The target was an acetyltransferase from Lactobacillaceae, of the group that includes ribosomal protein N-acetylases.

Target sequence: MPISTKRLYLRPFTPDDAPSIYQYAKNPKIGPIAGWPVHTSVANSRQLIEQYLMQATIYAVTLRDNPDEAIGSVGLEIVNKGGGKSFMGANDAEISYWIGEPFWGQGLIPEAAAAVIKDGFTTLGLSNIWCGYYDGNHQSKRVQMKLGFKPELTIDEMYNPILDDIRKEHFTKLKRTEWLRQNDQ

Starting nanobody, numbered sequentially along the chain: QVQLQESGGGLVQAGGSLRLSCTTSGFFSIYTAHSWFRQAPGEEREFVGEIVPVYEITRYADSVKGRFTISRDNAKNTFYLQMNSLKTEDTAVYYCARRDGGDAKRYNDSAAGPWGQGTQVTVSS

Modelled complex:
Amino acid sequence: MPISTKRLYLRPFTPDDAPSIYQYAKNPKIGPIAGWPVHTSVANSRQLIEQYLMQATIYAVTLRDNPDEAIGSVGLEIVNKGGGKSFMGANDAEISYWIGEPFWGQGLIPEAAAAVIKDGFTTLGLSNIWCGYYDGNHQSKRVQMKLGFKPELTIDEMYNPILDDIRKEHFTKLKRTEWLRQNDQ
Amino acid sequence: QVQLQESGGGLVQAGGSLRLSCTTSGFFSIYTAHSWFRQAPGEEREFVGEIVPVYEITRYADSVKGRFTISRDNAKNTFYLQMNSLKTEDTAVYYCARRDGGDAKRYNDSAAGPWGQGTQVTVSS
């Protein structure tokens, strides 16, 4: 179930990850831009871990030489298990990710995401993987293009019940057949 | 698929209290909201309130604010609607539903679902 990459060890979350997740997710530059609020305490982070992050196909991002410290998250919300959005197919998933600010600019999120995408297509047999970004989020758009996602649709007024706001959101999609071709498989 | 089961309805005097329950499955999005709606005979289904459990965010229709409270149990599979200070106009079939984040044009009352069978609440004067 864990996934190793060149620099990362992607593992299940445990409640003991709460202090390290809080350390990074309390940074207002991370959550609000992606549509979720800053973490307010270790207890708040533990609640998110227990309620959401401990689900299958969601991973704590750790460095291989420090696997006890969760520095971010990467995961697939499987549509036929209740994840994703209503316009996504039953054999699809939605990918999401974030990493602590000290680790930005090192290509770690593309590395983590690529490993989870590979697992999704080769082990889980998914047909498509989707990713979203809010309008104006150029960094997220660039990461998605680098991973091979292509524009699929835009929702002009995407409601977010967590923050009770409406933002324009772009959705990109990566097809299994296209991924296999691009990865010389 | 998500499955929903309401229970706890009944007959209650005006000014009384009643607690409804909703059991549900399938909890995978941080945006998932569990909502309560109601429908009186000959009326459209109307929003009552909702909870986003991951962040424990609650919202209520103006007609029930201060009287109704939505909560969940520690096991996260059961959600409650506590109805206090009930009025005869609260008489309706009550439904729980699941709403994910989505197009705002479709997030209104008619966009909710799937629907359970509902549970009848009757408030007598």
């Amino acid at each position: 179930m864990p996934i190793s990459t060149k620099r990362l060890y992607l593992r299940p979350f445990t409640p003991d990850d709460a202090p390290s997740i809080y350390q990074y997710a309390k940074n207002p530059k991370i959550g609000p831009i992606a549509g979720w609020p800053v973490h307010t305490s270790v207890a708040n982070s533990r609640q998110l871990i227990e309620q959401y992050l401990m689900q299958a196909t969601i991973y704590a991002v750790t460095l291989r030489d420090n696997p006890d410290e969760a520095i971010g998250s990467v995961g697939l919300e499987i549509v036929n298990k209740g994840g994703g959005k209503s316009f996504m197919g039953a054999n699809d998933a939605e990918i999401s990710y974030w990493i602590g600010e000290p680790f930005w600019g090192q290509g770690l999120i593309p590395e983590a995401a690529a490993a989870v995408i590979k697992d999704g297509f080769t082990t889980l047999g998914l047909s498509n993987i989707w990713c979203g970004y809010y309008d104006g989020n150029h960094q997220s758009k660039r990461v998605q293009m680098k991973l091979g996602f292509k524009p699929e649709l835009t929702i002009d007024e995407m409601y977010n019940p967590i923050l009770d706001d409406i933002r324009k959101e772009h959705f990109t999609k990566l097809k299994r057949t296209e991924w296999l071709r691009q990865n010389d498989q | 698929q998500v499955q929903l089961q309401e229970s706890g309805g009944g007959l209650v005097q005006a000014g009384g209290s009643l607690r409804l329950s909703c059991t549900t499955s399938g909890f995978f999005s941080i945006y998932t909201a569990h909502s309560w709606f109601r429908q009186a005979p000959g009326e459209e289904r109307e929003f009552v309130g909702e909870i986003v459990p991951v962040y424990e965010i609650t919202r209520y229709a103006d007609s029930v604010k201060g009287r109704f409270t939505i909560s969940r149990d520690n096991a996260k599979n059961t959600f409650y609607l506590q109805m206090n200070s009930l009025k005869t106009e609260d008489t309706a079939v009550y439904y729980c539903a699941r709403r994910d984040g989505g197009d705002a044009k479709r997030y209104n009352d008619s966009a909710a679902g799937p629907w359970g069978q509902g549970t009848q609440v009757t408030v007598s004067s």

All structures and binding effects described here were predicted by computation, and none was measured experimentally.

The first step, E56T in the binder's CDR2, left the modelled interaction essentially unchanged. Glutamate had rested against target Q47 and formed a hydrogen bond with it. The shorter threonine kept a bond to Q47, suggesting that neither length nor negative charge was needed. The starting design remained the running best.

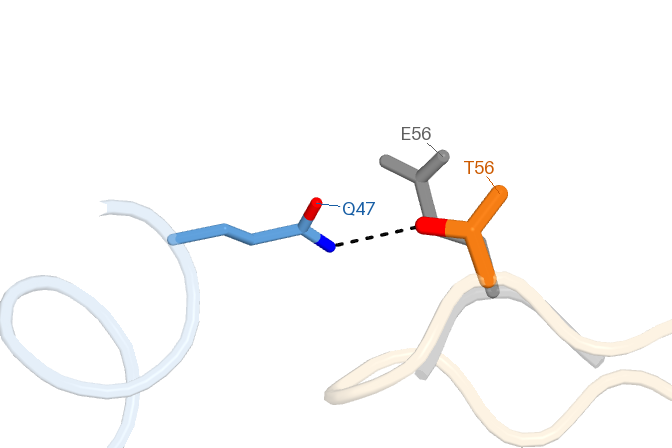
E56T beside target Q47, with the old side chain in gray, the new one in orange and the target residue in blue. These views use one predicted model apiece and draw its polar contacts as dashes; the description keeps to bonds found in a majority of the models.

F28L + Y107N, in CDR1 and CDR3, brought neither a predicted gain nor a loss and was set aside. Binder F28 had only grazed the target, as did leucine, while asparagine gave up the contact between binder Y107 and target Y159. Elsewhere, binder A33 met target P161, but I30 left target I162 and E56 lost its hydrogen bond to target Q47.

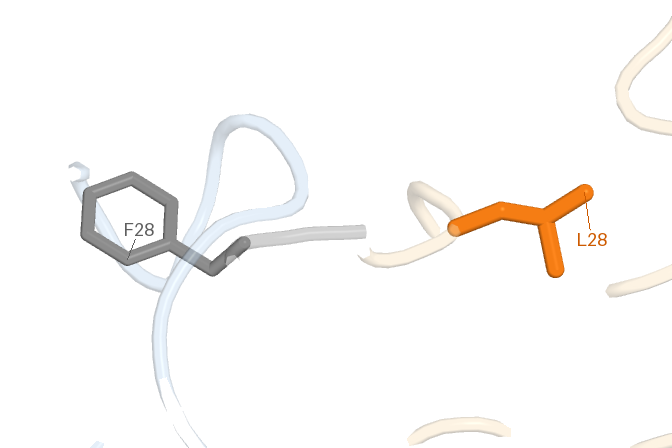
F28L, with the old binder superimposed on the new pose.

With V54T in CDR2, the modelled interaction got stronger, and this design became the running best. Threonine lay against target L48 and Y52 just as valine had, while binder I30 lost contact with target I162. These contacts did not explain the gain, although a hydroxyl on a side chain of similar shape may have suited the partly polar surroundings.

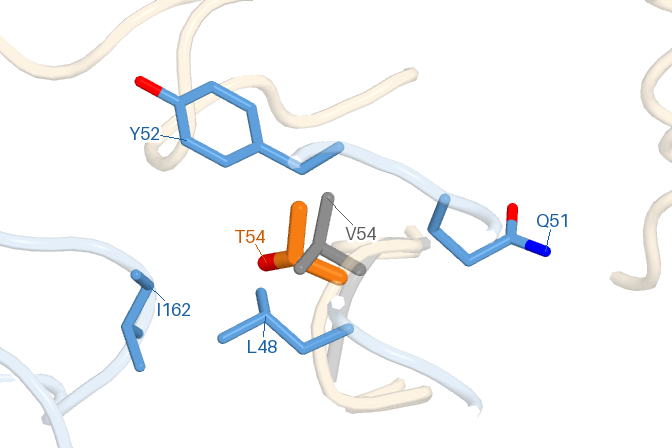
V54T among target L48, Q51, Y52 and I162.

I30F in CDR1 made no appreciable difference to predicted binding and was not kept. The ring exchanged isoleucine's contact with target L48 for W36 and I162, retaining Y52 and the backbone hydrogen bond to target E77. Binder Y31 also bonded to the backbone of target G35. The larger residue seemed to trade one hydrophobic arrangement for a comparable one.

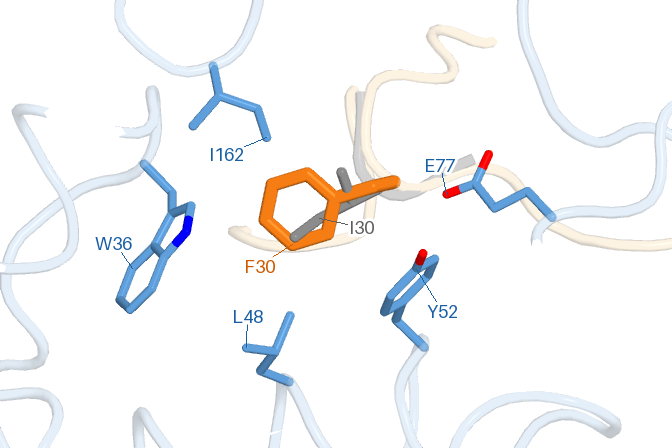
I30F with target W36, L48, Y52, E77 and I162.

Y107M in CDR3 produced a predicted loss and was discarded. Methionine still lay against target Y159, and binder K105 reached target E157, but binder Y31 lost its hydrogen bond to the backbone of target A34. A simple need for an aromatic ring was doubtful, because asparagine had been tolerated here alongside F28L.

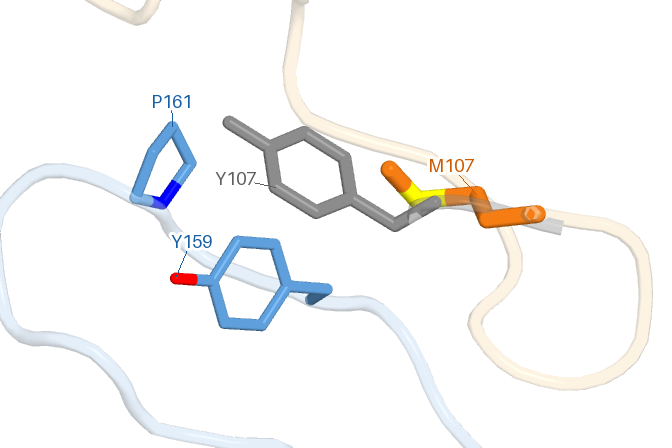
Y107M near target Y159 and P161.

After F27E in CDR1, the modelled interaction was about as strong as before, and the running best stood. Phenylalanine had spread across target Q55, I58, E77, K81 and G83. Glutamate retained only Q55 and K81, including the main-chain hydrogen bond with K81. That bond, perhaps helped by attraction to the lysine, may have mattered more than the breadth of the ring.

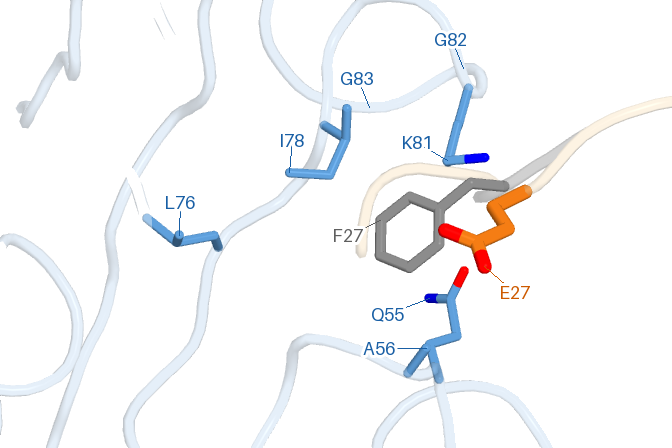
F27E with nearby target residues including Q55, K81 and G83.

R59M in CDR2 weakened the modelled interaction and was dropped. Arginine had hydrogen-bonded to the backbone of target P161 and lain against both P161 and the acidic D164. Methionine made no lasting contact, and binder T54 also parted from target L48. The loss probably reflected the removal of a positively charged hydrogen-bond donor from beside a carbonyl and a carboxylate.

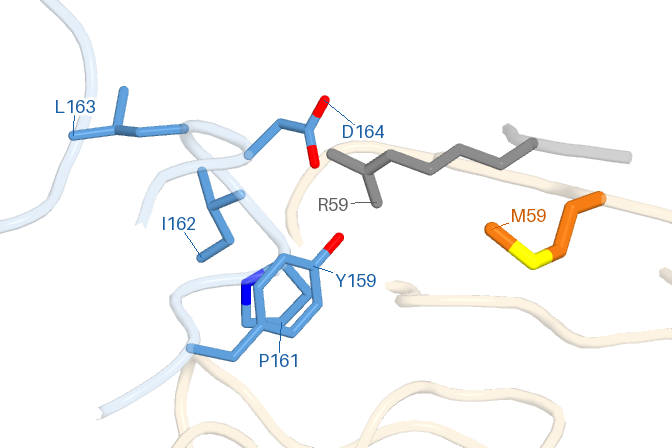
R59M with target Y159, P161, I162, L163 and D164.

F27W was neutral for predicted binding and was not adopted. Tryptophan covered the same target residues as phenylalanine, but a hydrogen bond to the backbone of target A56 replaced the main-chain bond with target K81. Taken with F27E, this suggested that position 27 accepted very different side chains, with no reward for added bulk.

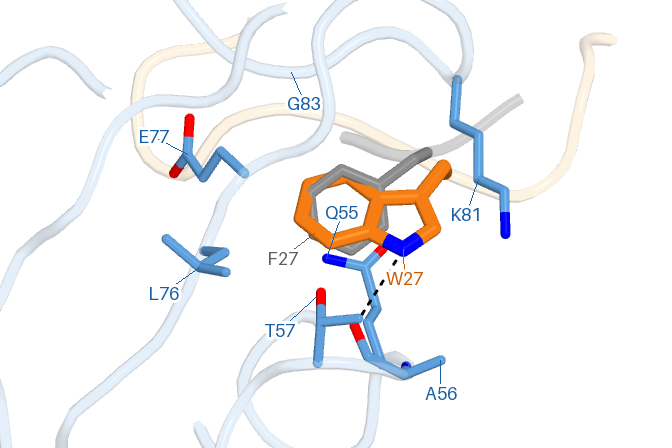
F27W with target residues including Q55, A56, E77 and K81.

F28I + E56G gave a predicted gain, and both changes joined V54T in the running best. Isoleucine preserved the backbone hydrogen bond that binder F28 now made to target Q55. Glycine surrendered the bond to target Q47 and scarcely reached it, while neighbouring binder Y55 gained contact with target H39. A more flexible CDR2 may have let Y55 settle there, but neither change was tested alone, so the credit could not be assigned.

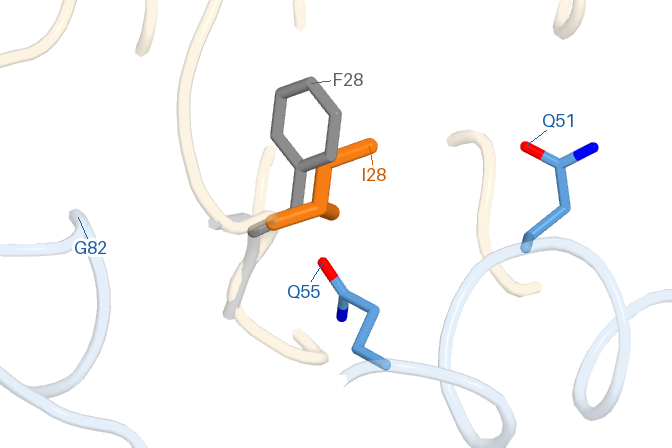
F28I near target Q51, Q55 and G82.

The modelled interaction got weaker with G102I in CDR3, which was not retained. Glycine had formed a main-chain hydrogen bond with target Y159, whereas isoleucine leaned on target M158 without that bond. Binder D103 and A104 also lost their respective contacts with target I155 and I166. The bulky, β-branched residue apparently disturbed the alignment of the loop along the target strand.

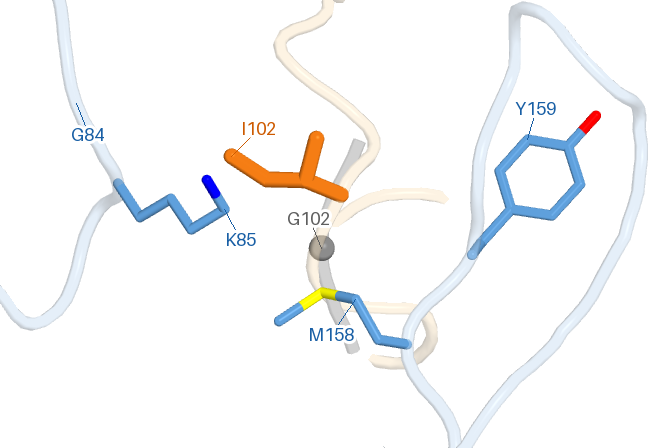
G102I with target G84, K85, M158 and Y159.

I28N + Y31T, both in CDR1, left predicted binding level and the running best in place. Asparagine kept the bond to target Q55, as might be expected of a contact made through the binder's backbone. Threonine still touched target P161 and I162 but lacked tyrosine's contact with N160 and its bond to the A34 backbone. A new contact between binder K76 and target Q51 may have partly compensated.

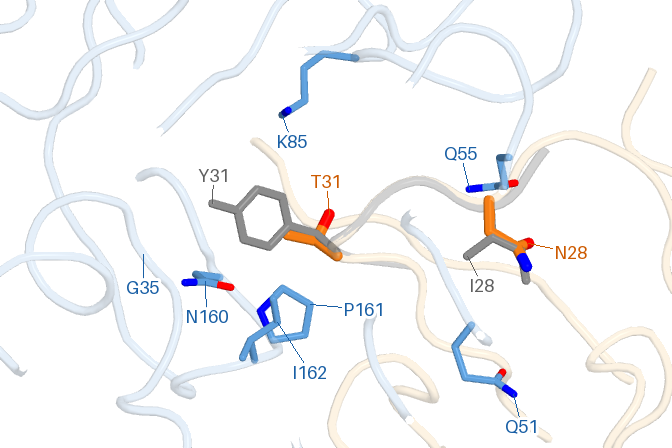
I28N + Y31T with target residues including Q55, N160, P161 and I162.

G102D strengthened the modelled interaction and was carried into the running best. Aspartate preserved glycine's main-chain bond with target Y159 and added hydrogen bonds to the side chain and backbone of target S86. Binder R106 also came against S86, and Y107 against target P161. The contrast with isoleucine suggested that a short hydrogen-bond acceptor could engage the neighbouring target loop without upsetting the strand pairing.

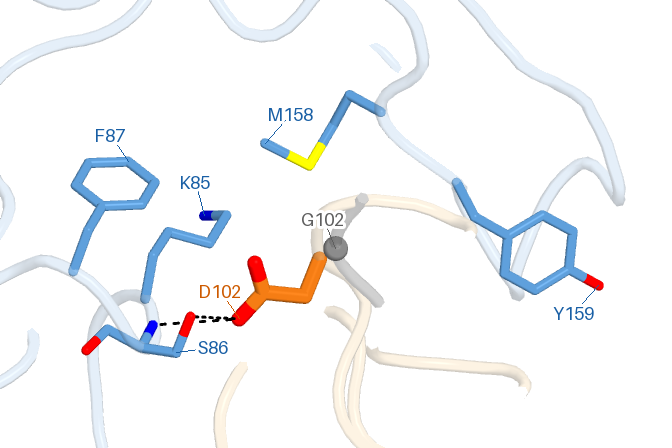
G102D with target K85, S86, F87, M158 and Y159.

A104T + R106P in CDR3 caused a large predicted loss and was rejected. Alanine had formed a main-chain bond with target E157 and nestled against E157 and I166, which threonine only brushed. Proline exchanged arginine's hydrogen bond to target S86 for contact with Y159. Binder D102 met target M158 but lost its main-chain bond with Y159, and binder I30 and V52 lost contact with target L48 and I162, respectively. Threonine's branching, proline's constrained backbone or both could have pulled CDR3 out of alignment.

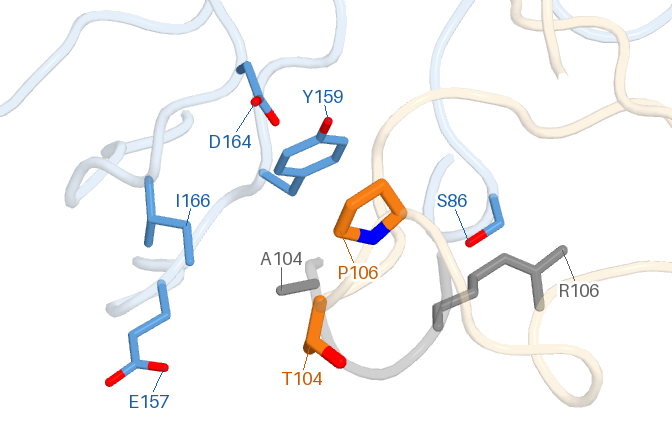
A104T + R106P with target S86, E157, Y159, D164 and I166.

Predicted binding held steady with I30V, and the change was not taken up. The smaller valine lost isoleucine's contact with target L48 but kept Y52 and the backbone bond to target E77, while binder F27 also reached Y52. As with I30F, the exact size of this hydrophobic side chain seemed to matter little.

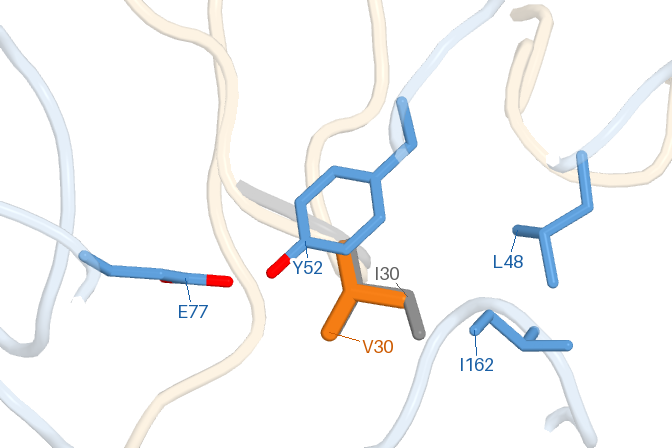
I30V with target L48, Y52, E77 and I162.

The step G56T + A104L had no clear effect on the modelled interaction, so the running best was retained. Threonine restored a hydrogen bond to target Q47. Leucine kept alanine's contacts, including the main-chain bond with target E157, and extended to Y159. Binder F27 gained target Y52, while V52 lost target I162. Position 104 thus appeared to have room for a larger residue when the backbone pairing survived.

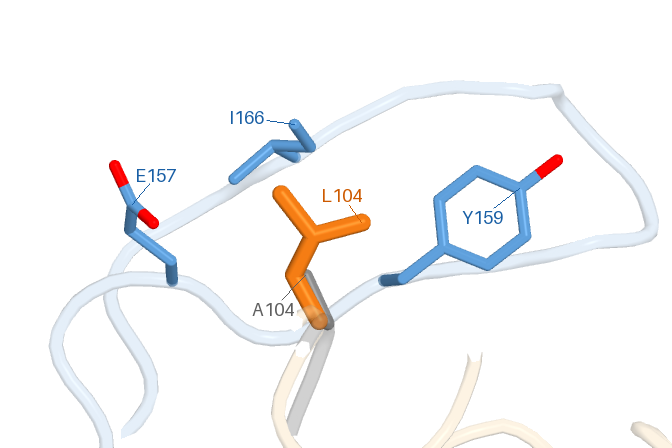
A104L with target E157, Y159 and I166.

The best design overall carried F28I + V54T + E56G + G102D. It showed a large predicted gain over the start, and its interface was modelled with confidence.

Final sequence: QVQLQESGGGLVQAGGSLRLSCTTSGFISIYTAHSWFRQAPGEEREFVGEIVPTYGITRYADSVKGRFTISRDNAKNTFYLQMNSLKTEDTAVYYCARRDGDDAKRYNDSAAGPWGQGTQVTVSS

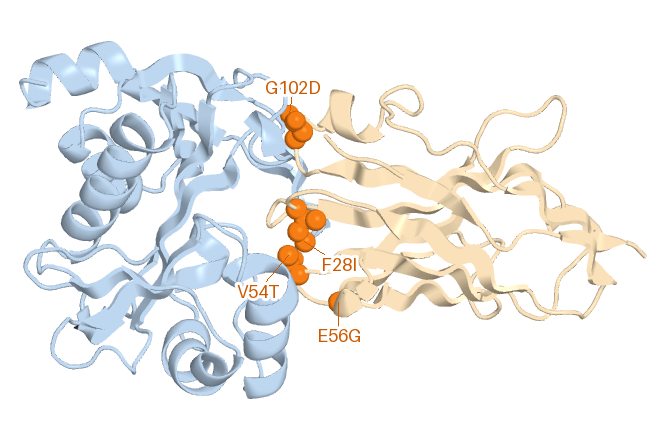
The final complex, with the target in pale blue, the binder in pale orange and the side chains that differ from the start as orange spheres.

Against this target, the predictions favoured a CDR3 whose backbone paired with target Y159 and E157 through binder positions 102 and 104. Aspartate did best at 102, where it also bonded to target S86. Position 104 accommodated alanine or, alongside G56T, leucine. In CDR2, the predictions preferred threonine to valine at 54, against target L48 and Y52, and favoured arginine at 59, which bonded to target P161 and formed a salt bridge with D164 in the final model. Binder V52, Y55 and I57 provided hydrophobic contact around target I162, although they were never varied.

CDR1 contacted the target broadly but tolerated the changes tried at 27, 28, 30 and 31. Isoleucine at 28 and glycine at 56 were favoured as a pair, and a hydrogen bond from 56 to target Q47 appeared dispensable. The predictions argued against methionine at 59 or 107 and against changes that broke the CDR3 backbone pairing, as seen with G102I and, most severely, A104T + R106P.